Reading mutations in an antibody against PTS sugar transporter subunit IIA

The target is subunit IIA of a bacterial phosphotransferase system (PTS) sugar transporter. Its site is a surface made mostly of loops, where charged and hydrophobic side chains lie close together. The binder is an antibody Fv with a heavy chain (HC) and a light chain (LC).

Target sequence: MNLSEFMKEELIFLNVHVKDKEDLFKHIVDSMAEYRLIEEPASFLEELMQRENKASTFIGRGIALPHTRTLYVESPIIAFARLDNPISFSQNPQDAVRLVFLMGTPKSDPNTYLKILADLCAQLRDNDFRDQLMNVEERKQVLRMLAN

Starting design: VH: EVQLQESGPSLVKPSQTLSLTCSVTGDSDIFSHLSWIRKFPGNKLEYMGYISYNGDTNYHPSLKSRISITRDTSKNQYYLQLNSVTTEDTATYYCARRRLRYWGQGTSVTVSS VL: DIVLTQSPATLSVTPGDSVSLSCRASQSVEPGLHWYQQKSHESPRLLIKYANKLESGIPSRFSGSGSGTDFTLSINSVETEDFGMYFCQQRYGRPTTFGGGTKLEIK

Folding the sequences together gives this model.
């Protein structure tokens, strides 16, 4: 599927410096609220944190996929962040994260959530794809990479 | 200050296709759905479906075989087609945006021979 | 489908009365329950979002409460412009559904 249809260039962050995952989530959620992509930003952030605390979304290879099925989005929204300073999404500091895809999907459409997550995970298994994400210098290039 | 205006025929014969247009002005948020809702005689509301900002559609299961929602992004217009109408499709039809925060005036459609 | 049952079907009141309108869902939809007003010859107007959050520009005499399956719209000191139809709506599950409505009319 074309994942770039769920992304805005303004939600692609290539040089993020944050102290922890909560700081990262707030940075992204504030941007989503600025562009009116979510309702109730504080509640949305709380859902993301609760979901992440329930079971870490770290999937290995420096990647985390924080997400929530929520009432606070009308359409699926994906943000991408590349971190200048790695942060831990688990209690193990060896599990440092550099690449983050943060997603909100409509609670009323569970099938779209599963399709997006499956397609994103399939693309992230490709070593070349991950290397391109680490080296990309333009936000529009990220959109082109996810349009496949 | 989103403004929506429905337009189309007020009378359609049974078995024909109902075609309506929603024209949208004043909306800078391109990520909102455009929804169609109808109100039957007797004040019953039915959510018919939506088209998303990327062109994906979702339809009420009871209408799925007969409904089509499309758009022309260059004109900021959205279209409803309902095939094979019957007198039970007589209703006031609305388009709505931003989680049903903004509604058009509605257009009354009668299905009659 | 998630069924929303509104009661009463009609409520006759005098301006100045305080009233409560009920919406019961066939399953939990909290907090995804919303309230609309529709006056004669007008389009529906959002009053309350997410069970208890007042929409911008709506008078403070309107309030929402409830949890789980049981929700209430309250109007403190009804004014003459408040007469009309009131609908609850859920977007928690698909398809999106509305309640059957409560008509608020002058006694």
């Amino acid at each position: 599927m074309n994942l770039s249809e769920f992304m805005k260039e303004e939600l692609i962050f290539l040089n993020v410096h944050v102290k922890d995952k909560e700081d990262l989530f707030k940075h992204i959620v504030d941007s989503m609220a600025e562009y009116r992509l979510i309702e109730e930003p504080a509640s949305f952030l709380e859902e993301l944190m609760q979901r992440e605390n329930k079971a870490s979304t770290f999937i290995g290879r420096g990647i985390a996929l924080p997400h929530t099925r929520t009432l606070y989005v009308e359409s699926p929204i994906i943000a991408f962040a590349r971190l200048d300073n790695p942060i831990s999404f688990s209690q193990n500091p060896q599990d440092a994260v550099r690449l983050v895809f943060l997603m909100g999907t409509p609670k009323s459409d569970p099938n779209t959530y599963l399709k997006i997550l499956a397609d994103l995970c399939a693309q992230l298994r490709d070593n070349d794809f991950r290397d391109q994400l680490m080296n990309v210098e333009e936000r529009k290039q990220v959109l082109r990479m996810l349009a496949n | 200050e989103v403004q929506l205006q429905e337009s189309g025929p007020s009378l359609v014969k049974p078995s024909q296709t109902l075609s309506l247009t929603c024209s949208v002005t004043g909306d800078s948020d391109i990520f909102s759905h455009l929804s169609w809702i109808r109100k039957f005689p007797g004040n019953k509301l039915e959510y018919m479906g939506y088209i998303s900002y990327n062109g994906d559609t979702n339809y009420h299961p009871s209408l799925k075989s007969r409904i089509s929602i499309t758009r022309d992004t260059s004109k900021n217009q959205y279209y409803l087609q309902l095939n094979s109408v019957t007198t039970e499709d007589t209703a006031t039809y609305y388009c709505a945006r931003r989680r049903l925060r903004y509604w058009g005036q509605g257009t009354s459609v009668t299905v009659s021979s | 489908d998630i069924v929303l049952t509104q009661s009463p079907a009609t409520l006759s009141v005098t301006p100045g009365d305080s009233v409560s309108l009920s919406c019961r869902a066939s399953q939990s939809v909290e907090p995804g329950l919303h309230w609309y007003q529709q006056k004669s010859h007008e389009s529906p107007r959002l009053l309350i979002k997410y069970a208890n959050k007042l929409e911008s520009g709506i008078p403070s005499r309107f309030s929402g409460s409830g949890s789980g399956t049981d929700f209430t719209l309250s109007i403190n000191s009804v004014e003459t412009e408040d007469f009309g139809m009131y609908f609850c709506q859920q977007r928690y599950g698909r398809p999106t559904t509305f309640g059957g409505g409560t008509k608020l009319e002058i006694k």

Binder residues carry HC or LC and are numbered sequentially along each chain; unlabelled residues belong to the target. Every structure and binding outcome here is a computer prediction, not a measurement. Each variant is built on the running best, initially the starting design, and compared with it.

1. LC glycine 32, in CDR-L1, only grazes target Leu71. If the running best acquires the mutation LC glycine 32 to lysine, which way does binding move? Prediction: downward, most likely. The variant cannot be placed on the target with confidence, so its contacts are unknown. A long, charged side chain may fit poorly where glycine had none. The starting design stays.

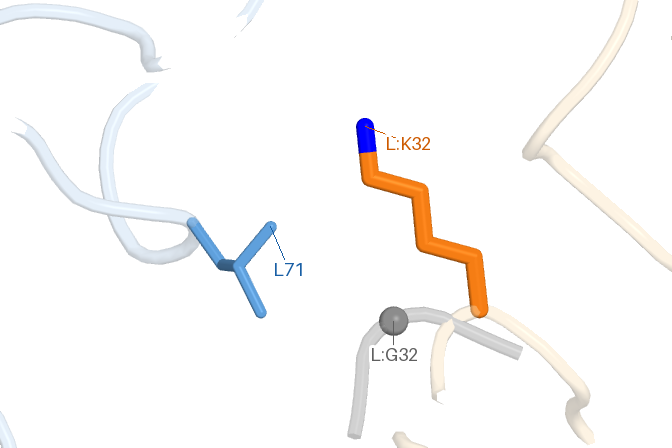
LC glycine 32 to lysine near target Leu71, with the old residue gray, the new one orange and the target blue. These views use one predicted model apiece and draw its polar contacts as dashes; the discussion ignores those that don't recur across predictions.

2. HC Phe31, in CDR-H1, lies against Lys8 and Leu37, while LC Tyr92, in CDR-L3, rests on Leu71 and Lys107. Does a variant with HC phenylalanine 31 to glutamine and LC tyrosine 92 to glutamate bind more or less avidly? Prediction: less avidly, and it is set aside. No reliable pose emerges. Both mutations put polar groups where rings covered a leucine, so either could be responsible.

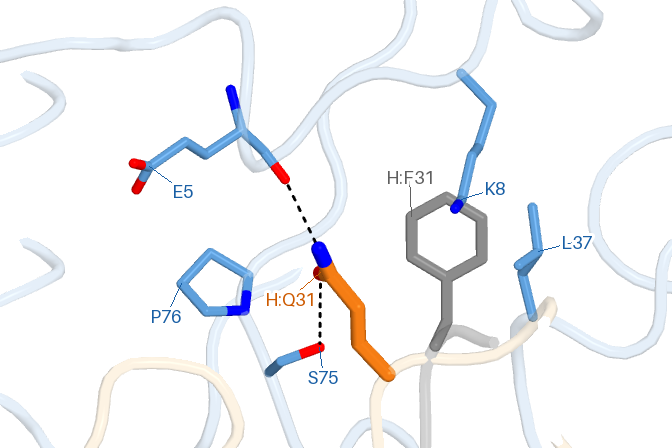
HC phenylalanine 31 to glutamine, with target Glu5, Lys8, Leu37 and Ser75.

3. HC Arg98, in CDR-H3, sits near the like-charged Arg36, and LC Tyr92 touches Leu71 and Lys107. Do HC arginine 98 to lysine and LC tyrosine 92 to phenylalanine leave affinity intact? Prediction: no, affinity drops, and the pair is discarded. The binding geometry becomes uncertain. Lysine keeps the positive charge and phenylalanine keeps the ring, so the known contacts offer little explanation.

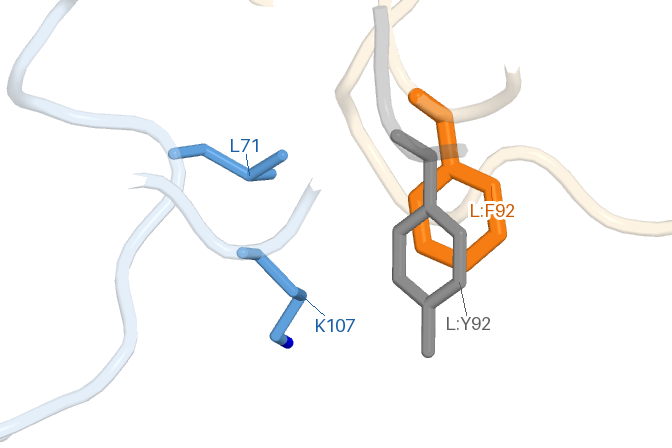
LC tyrosine 92 to phenylalanine beside target Leu71 and Lys107.

4. LC Gly32 sits at the fringe of Leu71. Does LC glycine 32 to asparagine weaken the interaction? Prediction: yes, it weakens it, again without a dependable pose. Since a neutral side chain also does worse, charge alone is unlikely to explain the lysine result. The position may need glycine's small size or backbone freedom, and glycine stays.

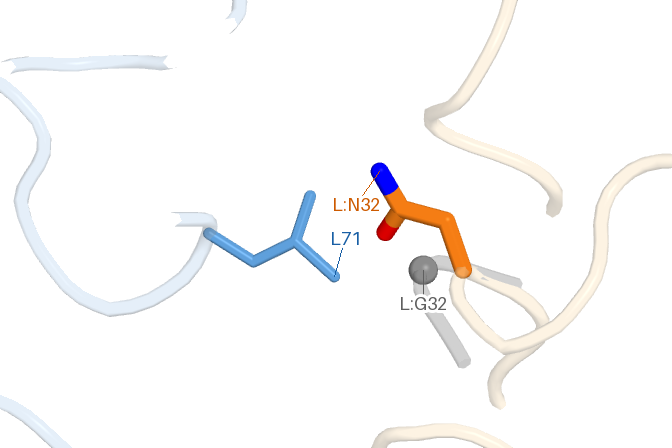
LC glycine 32 to asparagine near target Leu71.

5. HC Arg99, in CDR-H3, lies along Glu39, Val73 and Glu74. It forms a salt bridge with Glu39, hydrogen-bonds to the Tyr72 backbone, and bonds to Glu74 through its own backbone. LC Gly93 brushes Ser108. Would you expect HC arginine 99 to methionine with LC glycine 93 to serine to loosen the binder's hold? Prediction: no, it tightens greatly, and this variant becomes the running best. HC Met99 gives up the salt bridge but packs against Glu39, Tyr72, Val73 and Glu74, keeping its backbone bond. LC Ser93 makes no lasting contact. Elsewhere, HC Asp27 pairs with Arg36, and HC Arg98 leans on that same residue. Methionine may fill this partly hydrophobic spot without the cost of burying a charge, though the two mutations are not tested apart.

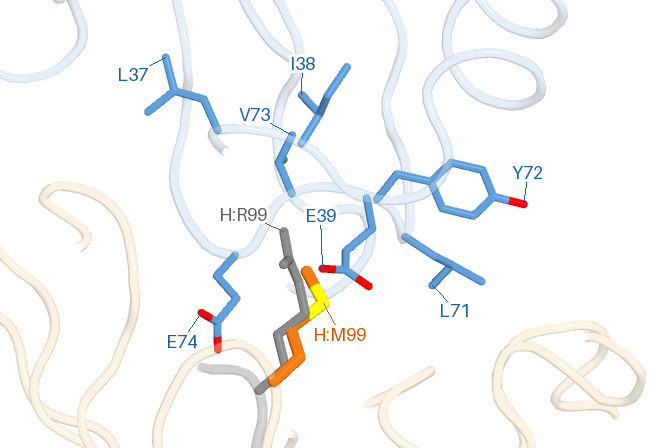
HC arginine 99 to methionine among target Glu39, Tyr72, Val73 and Glu74.

6. HC Asp29 skims Arg36. HC Tyr53, in CDR-H2, rests on Glu5 and Ser75 and hydrogen-bonds to the Glu5 backbone. LC Tyr92 covers Leu71 and Lys107. Do HC aspartate 29 to asparagine, HC tyrosine 53 to histidine and LC tyrosine 92 to leucine together favour binding or disfavour it? Prediction: they favour it, and all three carry forward. HC Asn29 bonds to the Arg36 backbone, HC His53 keeps the Glu5 bond while settling against Phe6, and LC Leu92 retains both partners. The recently gained Arg36 contacts disappear, as does one between HC Ile30 and Lys8. A better local fit may outweigh these losses, but no single mutation can be credited.

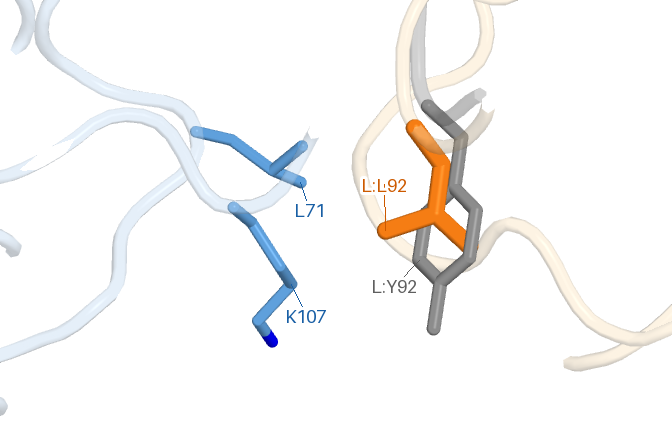
LC tyrosine 92 to leucine beside target Leu71 and Lys107.

7. HC Arg98 is near Arg36, and HC Arg101 forms a salt bridge with Glu39. LC Tyr50, in CDR-L2, spans Glu39, Glu40, Leu71 and Tyr72 and hydrogen-bonds to the Leu71 backbone. Where does binding go with HC arginine 98 to lysine, HC arginine 101 to proline and LC tyrosine 50 to asparagine? Prediction: steeply downward, so none is kept. No trustworthy complex results. Removing a salt bridge, shrinking a broad ring and constraining CDR-H3 with proline could each contribute.

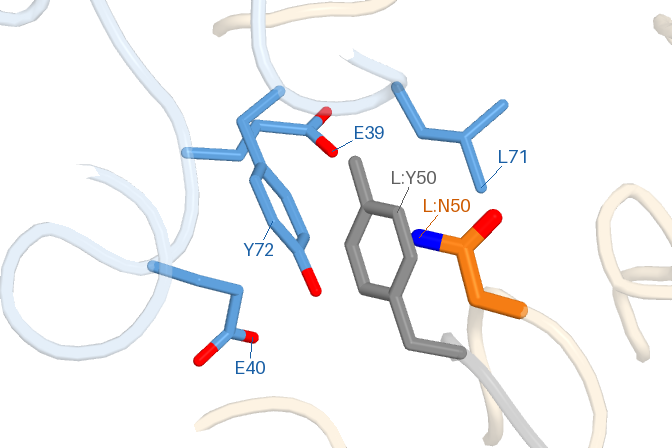
LC tyrosine 50 to asparagine, with target Glu39, Glu40, Leu71 and Tyr72.

8. LC Tyr50 links the Glu39 and Leu71 loops, and LC Leu92 touches Leu71 and Lys107. Is binding more or less avid with LC tyrosine 50 to leucine and LC leucine 92 to aspartate? Prediction: far less avid, and the running best stands. LC Leu50 still reaches Leu71 and Tyr72 but loses both glutamates and the hydrogen bond. LC Asp92 stays on Leu71 and forms a salt bridge with Lys107, while HC Met99 picks up contact with Tyr72. These additions apparently cannot offset the lost tyrosine, the charge placed beside Leu71, or both.

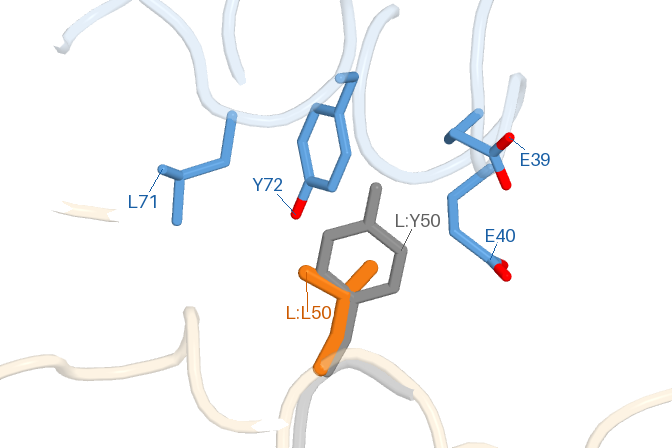
LC tyrosine 50 to leucine, with target Glu39, Glu40, Leu71 and Tyr72.

9. HC Ser32, in CDR-H1, hydrogen-bonds to Glu74. Does HC serine 32 to aspartate leave affinity intact? Prediction: yes, affinity is about the same, and serine is retained. HC Asp32 replaces the bond with a negative charge near Glu74, which would ordinarily be unfavourable. The contacts do not explain the tolerance, though it suggests that this bond contributes little.

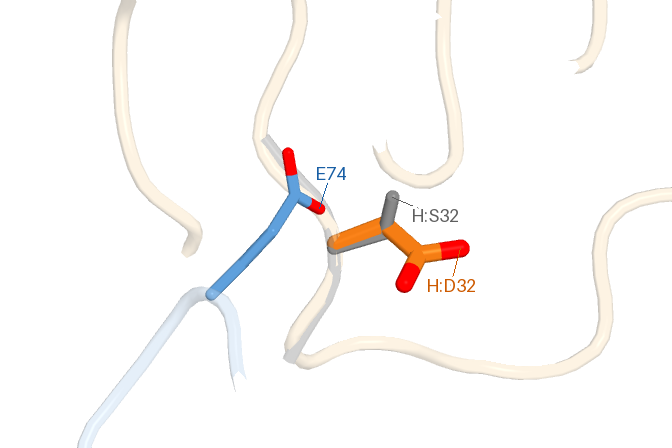
HC serine 32 to aspartate next to target Glu74.

10. LC Tyr50 contacts Glu39, Glu40, Leu71 and Tyr72, whereas LC Arg91 hardly reaches Ser108. Do LC tyrosine 50 to histidine and LC arginine 91 to glutamine weaken the interaction? Prediction: yes, they weaken it, and both are dropped. LC His50 rests only on Tyr72, and LC Gln91 grazes Leu71. HC Met99 gains contact with Tyr72, but LC Leu92 comes off Leu71. The smaller ring probably cannot span both loops, although the second mutation may share the blame.

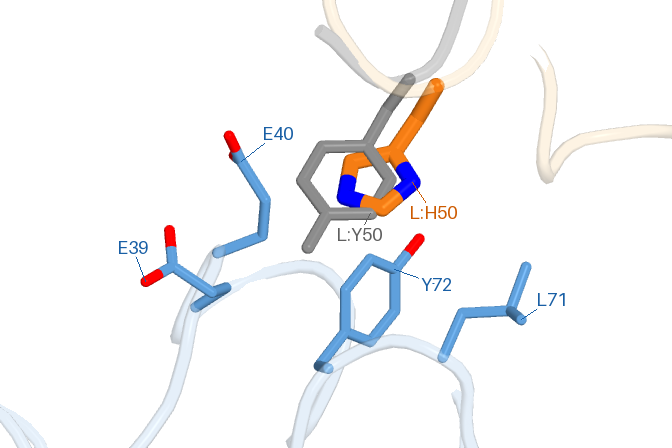
LC tyrosine 50 to histidine, with target Glu39, Glu40, Leu71 and Tyr72.

11. HC His33 lies on Glu74 and hydrogen-bonds to its backbone and to Ser75, with a further bond from its own backbone to Glu74. LC Lys53 rests on Glu40 in a salt bridge. Would you expect HC histidine 33 to tyrosine with LC lysine 53 to threonine to loosen the hold? Prediction: no, the hold is essentially unchanged, and the running best remains. HC Tyr33 keeps the bond from its own backbone and covers Glu74 and Ser75, while LC Thr53 scarcely meets Glu40. The bonds from HC Phe31 to Ser75 and HC Ser32 to Glu74 also vanish. The larger ring may compensate, or these polar contacts may be worth little.

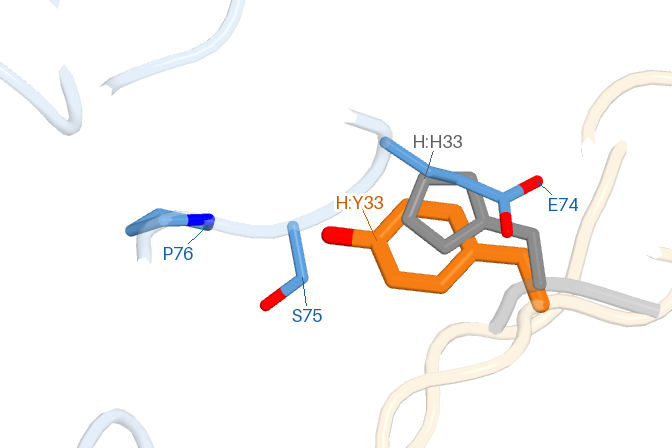
HC histidine 33 to tyrosine beside target Glu74, Ser75 and Pro76.

12. HC Phe31 now nestles among Phe6, Lys8, Leu37 and Ile77, with its backbone bonded to Ser75. LC Tyr50 still covers Glu39, Glu40, Leu71 and Tyr72. Do HC phenylalanine 31 to histidine and LC tyrosine 50 to arginine favour binding or disfavour it? Prediction: they strongly disfavour it and are rejected. The pose is too uncertain to read. Histidine is probably too polar for the hydrophobic pocket, and arginine, despite the nearby glutamates, may not replace tyrosine's flat ring. Their effects cannot be separated.

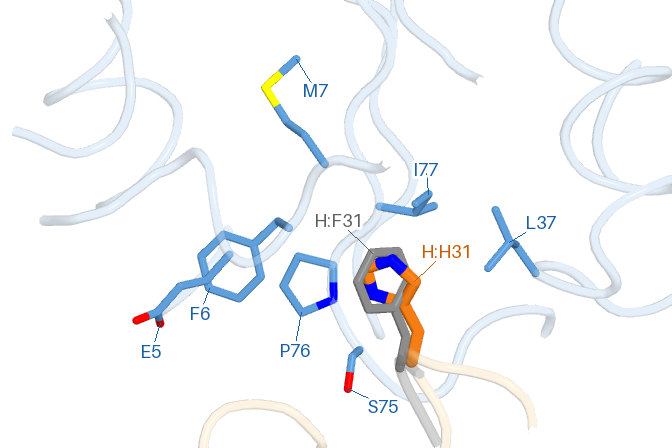
HC phenylalanine 31 to histidine among target Phe6, Met7, Leu37 and Ile77.

13. LC Arg94, in CDR-L3, lies against Ser108 and Asp109 and forms a salt bridge with the latter. Which way does LC arginine 94 to asparagine move binding? Prediction: upward, most likely, making this the running best. LC Asn94 only brushes Ser108, and the salt bridge is gone. The gain belongs to this mutation alone, yet no new contact accounts for it. Perhaps holding a flexible arginine in place costs more than the charge pair returns.

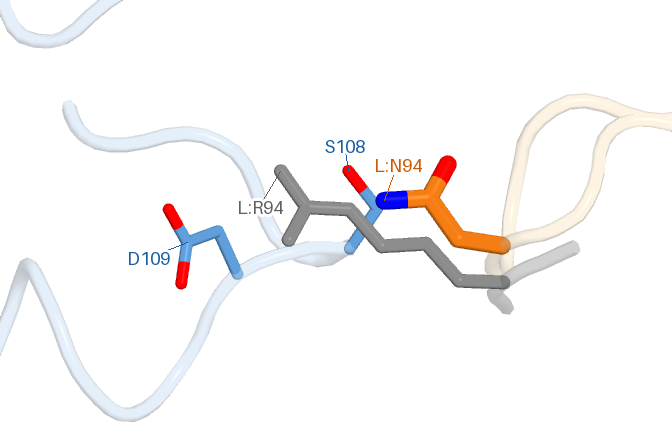
LC arginine 94 to asparagine near target Ser108 and Asp109.

14. HC Leu34, in CDR-H1, has no persistent contact with the target. Does the HC leucine 34 to tryptophan variant bind more or less avidly? Prediction: about equally avidly, so leucine stays. HC Trp34 does not engage the target either. HC Asn29 gains contact with Leu37 and HC His33 loses its bond to Ser75, small shifts that may cancel.

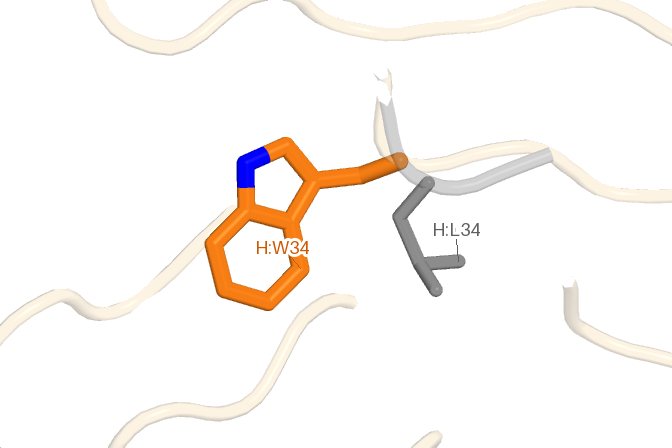
HC leucine 34 to tryptophan, with no target residue close enough to show.

15. HC Ser52, in CDR-H2, makes no regular contact with the target. Does HC serine 52 to alanine leave affinity intact? Prediction: yes, it holds roughly level, and the mutation is not adopted. HC Ala52 also stays clear of the target, so the hydroxyl seems dispensable for binding.

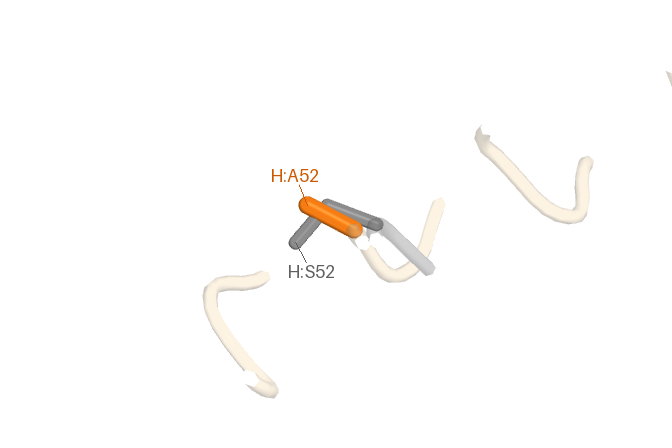
HC serine 52 to alanine, with no target residue within drawing range.

16. HC Asp27 no longer holds a steady contact. HC Phe31 sits among Phe6, Met7, Lys8, Leu37 and Ile77, its backbone bonded to Ser75. Do HC aspartate 27 to glycine and HC phenylalanine 31 to valine weaken the interaction? Prediction: yes, severely, and neither is kept. HC Gly27 remains off the target, HC Val31 just skims Lys8 and Leu37, and HC Ser32 loses its bond to Glu74. Valine is hydrophobic but probably too short to fill the pocket, though glycine could also unsettle the loop.

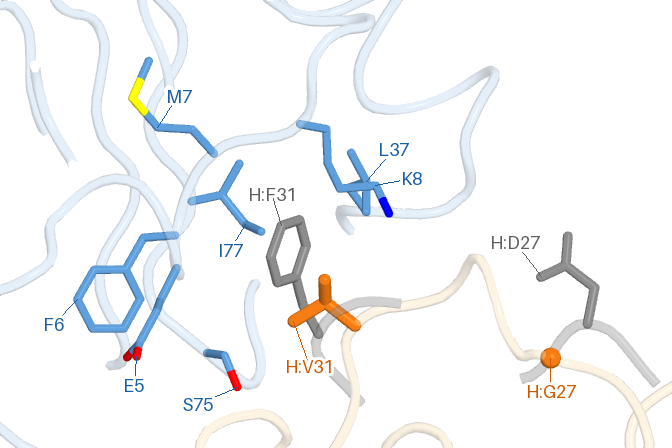
HC phenylalanine 31 to valine and HC aspartate 27 to glycine, with target Phe6, Met7, Lys8, Leu37 and Ile77.

The overall best is variant 13, which carries HC Asn29, HC His53, HC Met99, LC Leu92, LC Ser93 and LC Asn94. It is predicted to bind far better than the starting design, with a confidently modelled interface.

Final design: VH: EVQLQESGPSLVKPSQTLSLTCSVTGDSNIFSHLSWIRKFPGNKLEYMGYISHNGDTNYHPSLKSRISITRDTSKNQYYLQLNSVTTEDTATYYCARRMLRYWGQGTSVTVSS VL: DIVLTQSPATLSVTPGDSVSLSCRASQSVEPGLHWYQQKSHESPRLLIKYANKLESGIPSRFSGSGSGTDFTLSINSVETEDFGMYFCQQRLSNPTTFGGGTKLEIK

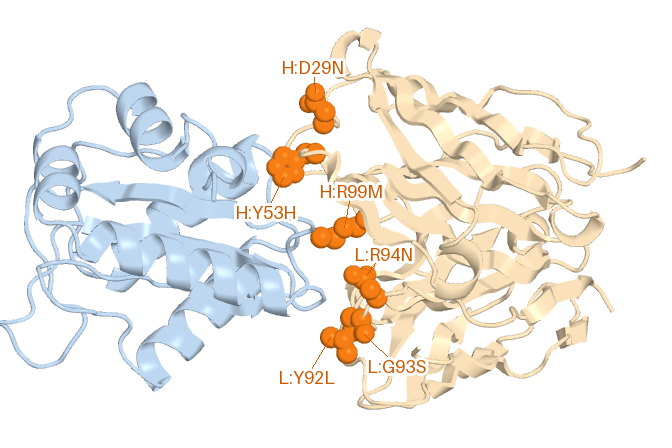
The final complex, with the target pale blue, the binder pale orange and side chains that differ from the start as orange spheres.

The predictions favour two aromatic anchors: HC Phe31 in the pocket of Phe6, Met7, Lys8, Leu37 and Ile77, and LC Tyr50 across Glu39, Glu40, Leu71 and Tyr72. Every variant replacing either does worse, although each also carries another mutation. The best design adds uncharged packing from HC Met99 along Val73 and Glu74 and from LC Leu92 against Leu71 and Lys107. Polar side chains complete the surface: HC His33 bonds to Glu74 and Ser75, HC His53 and HC Asn54 to Glu5, and HC Arg101 and LC Lys49 pair with Glu39 and Glu40 respectively. HC positions 32, 34 and 52 tolerate the replacements tried.

The predictions argue against shrinking the anchors or making them more polar, against lysine or asparagine in place of LC Gly32, and, less directly, against an acid at LC position 92. They also favour asparagine over arginine at LC position 94. On this target, a well-filled hydrophobic patch appears to count for more than an extra salt bridge.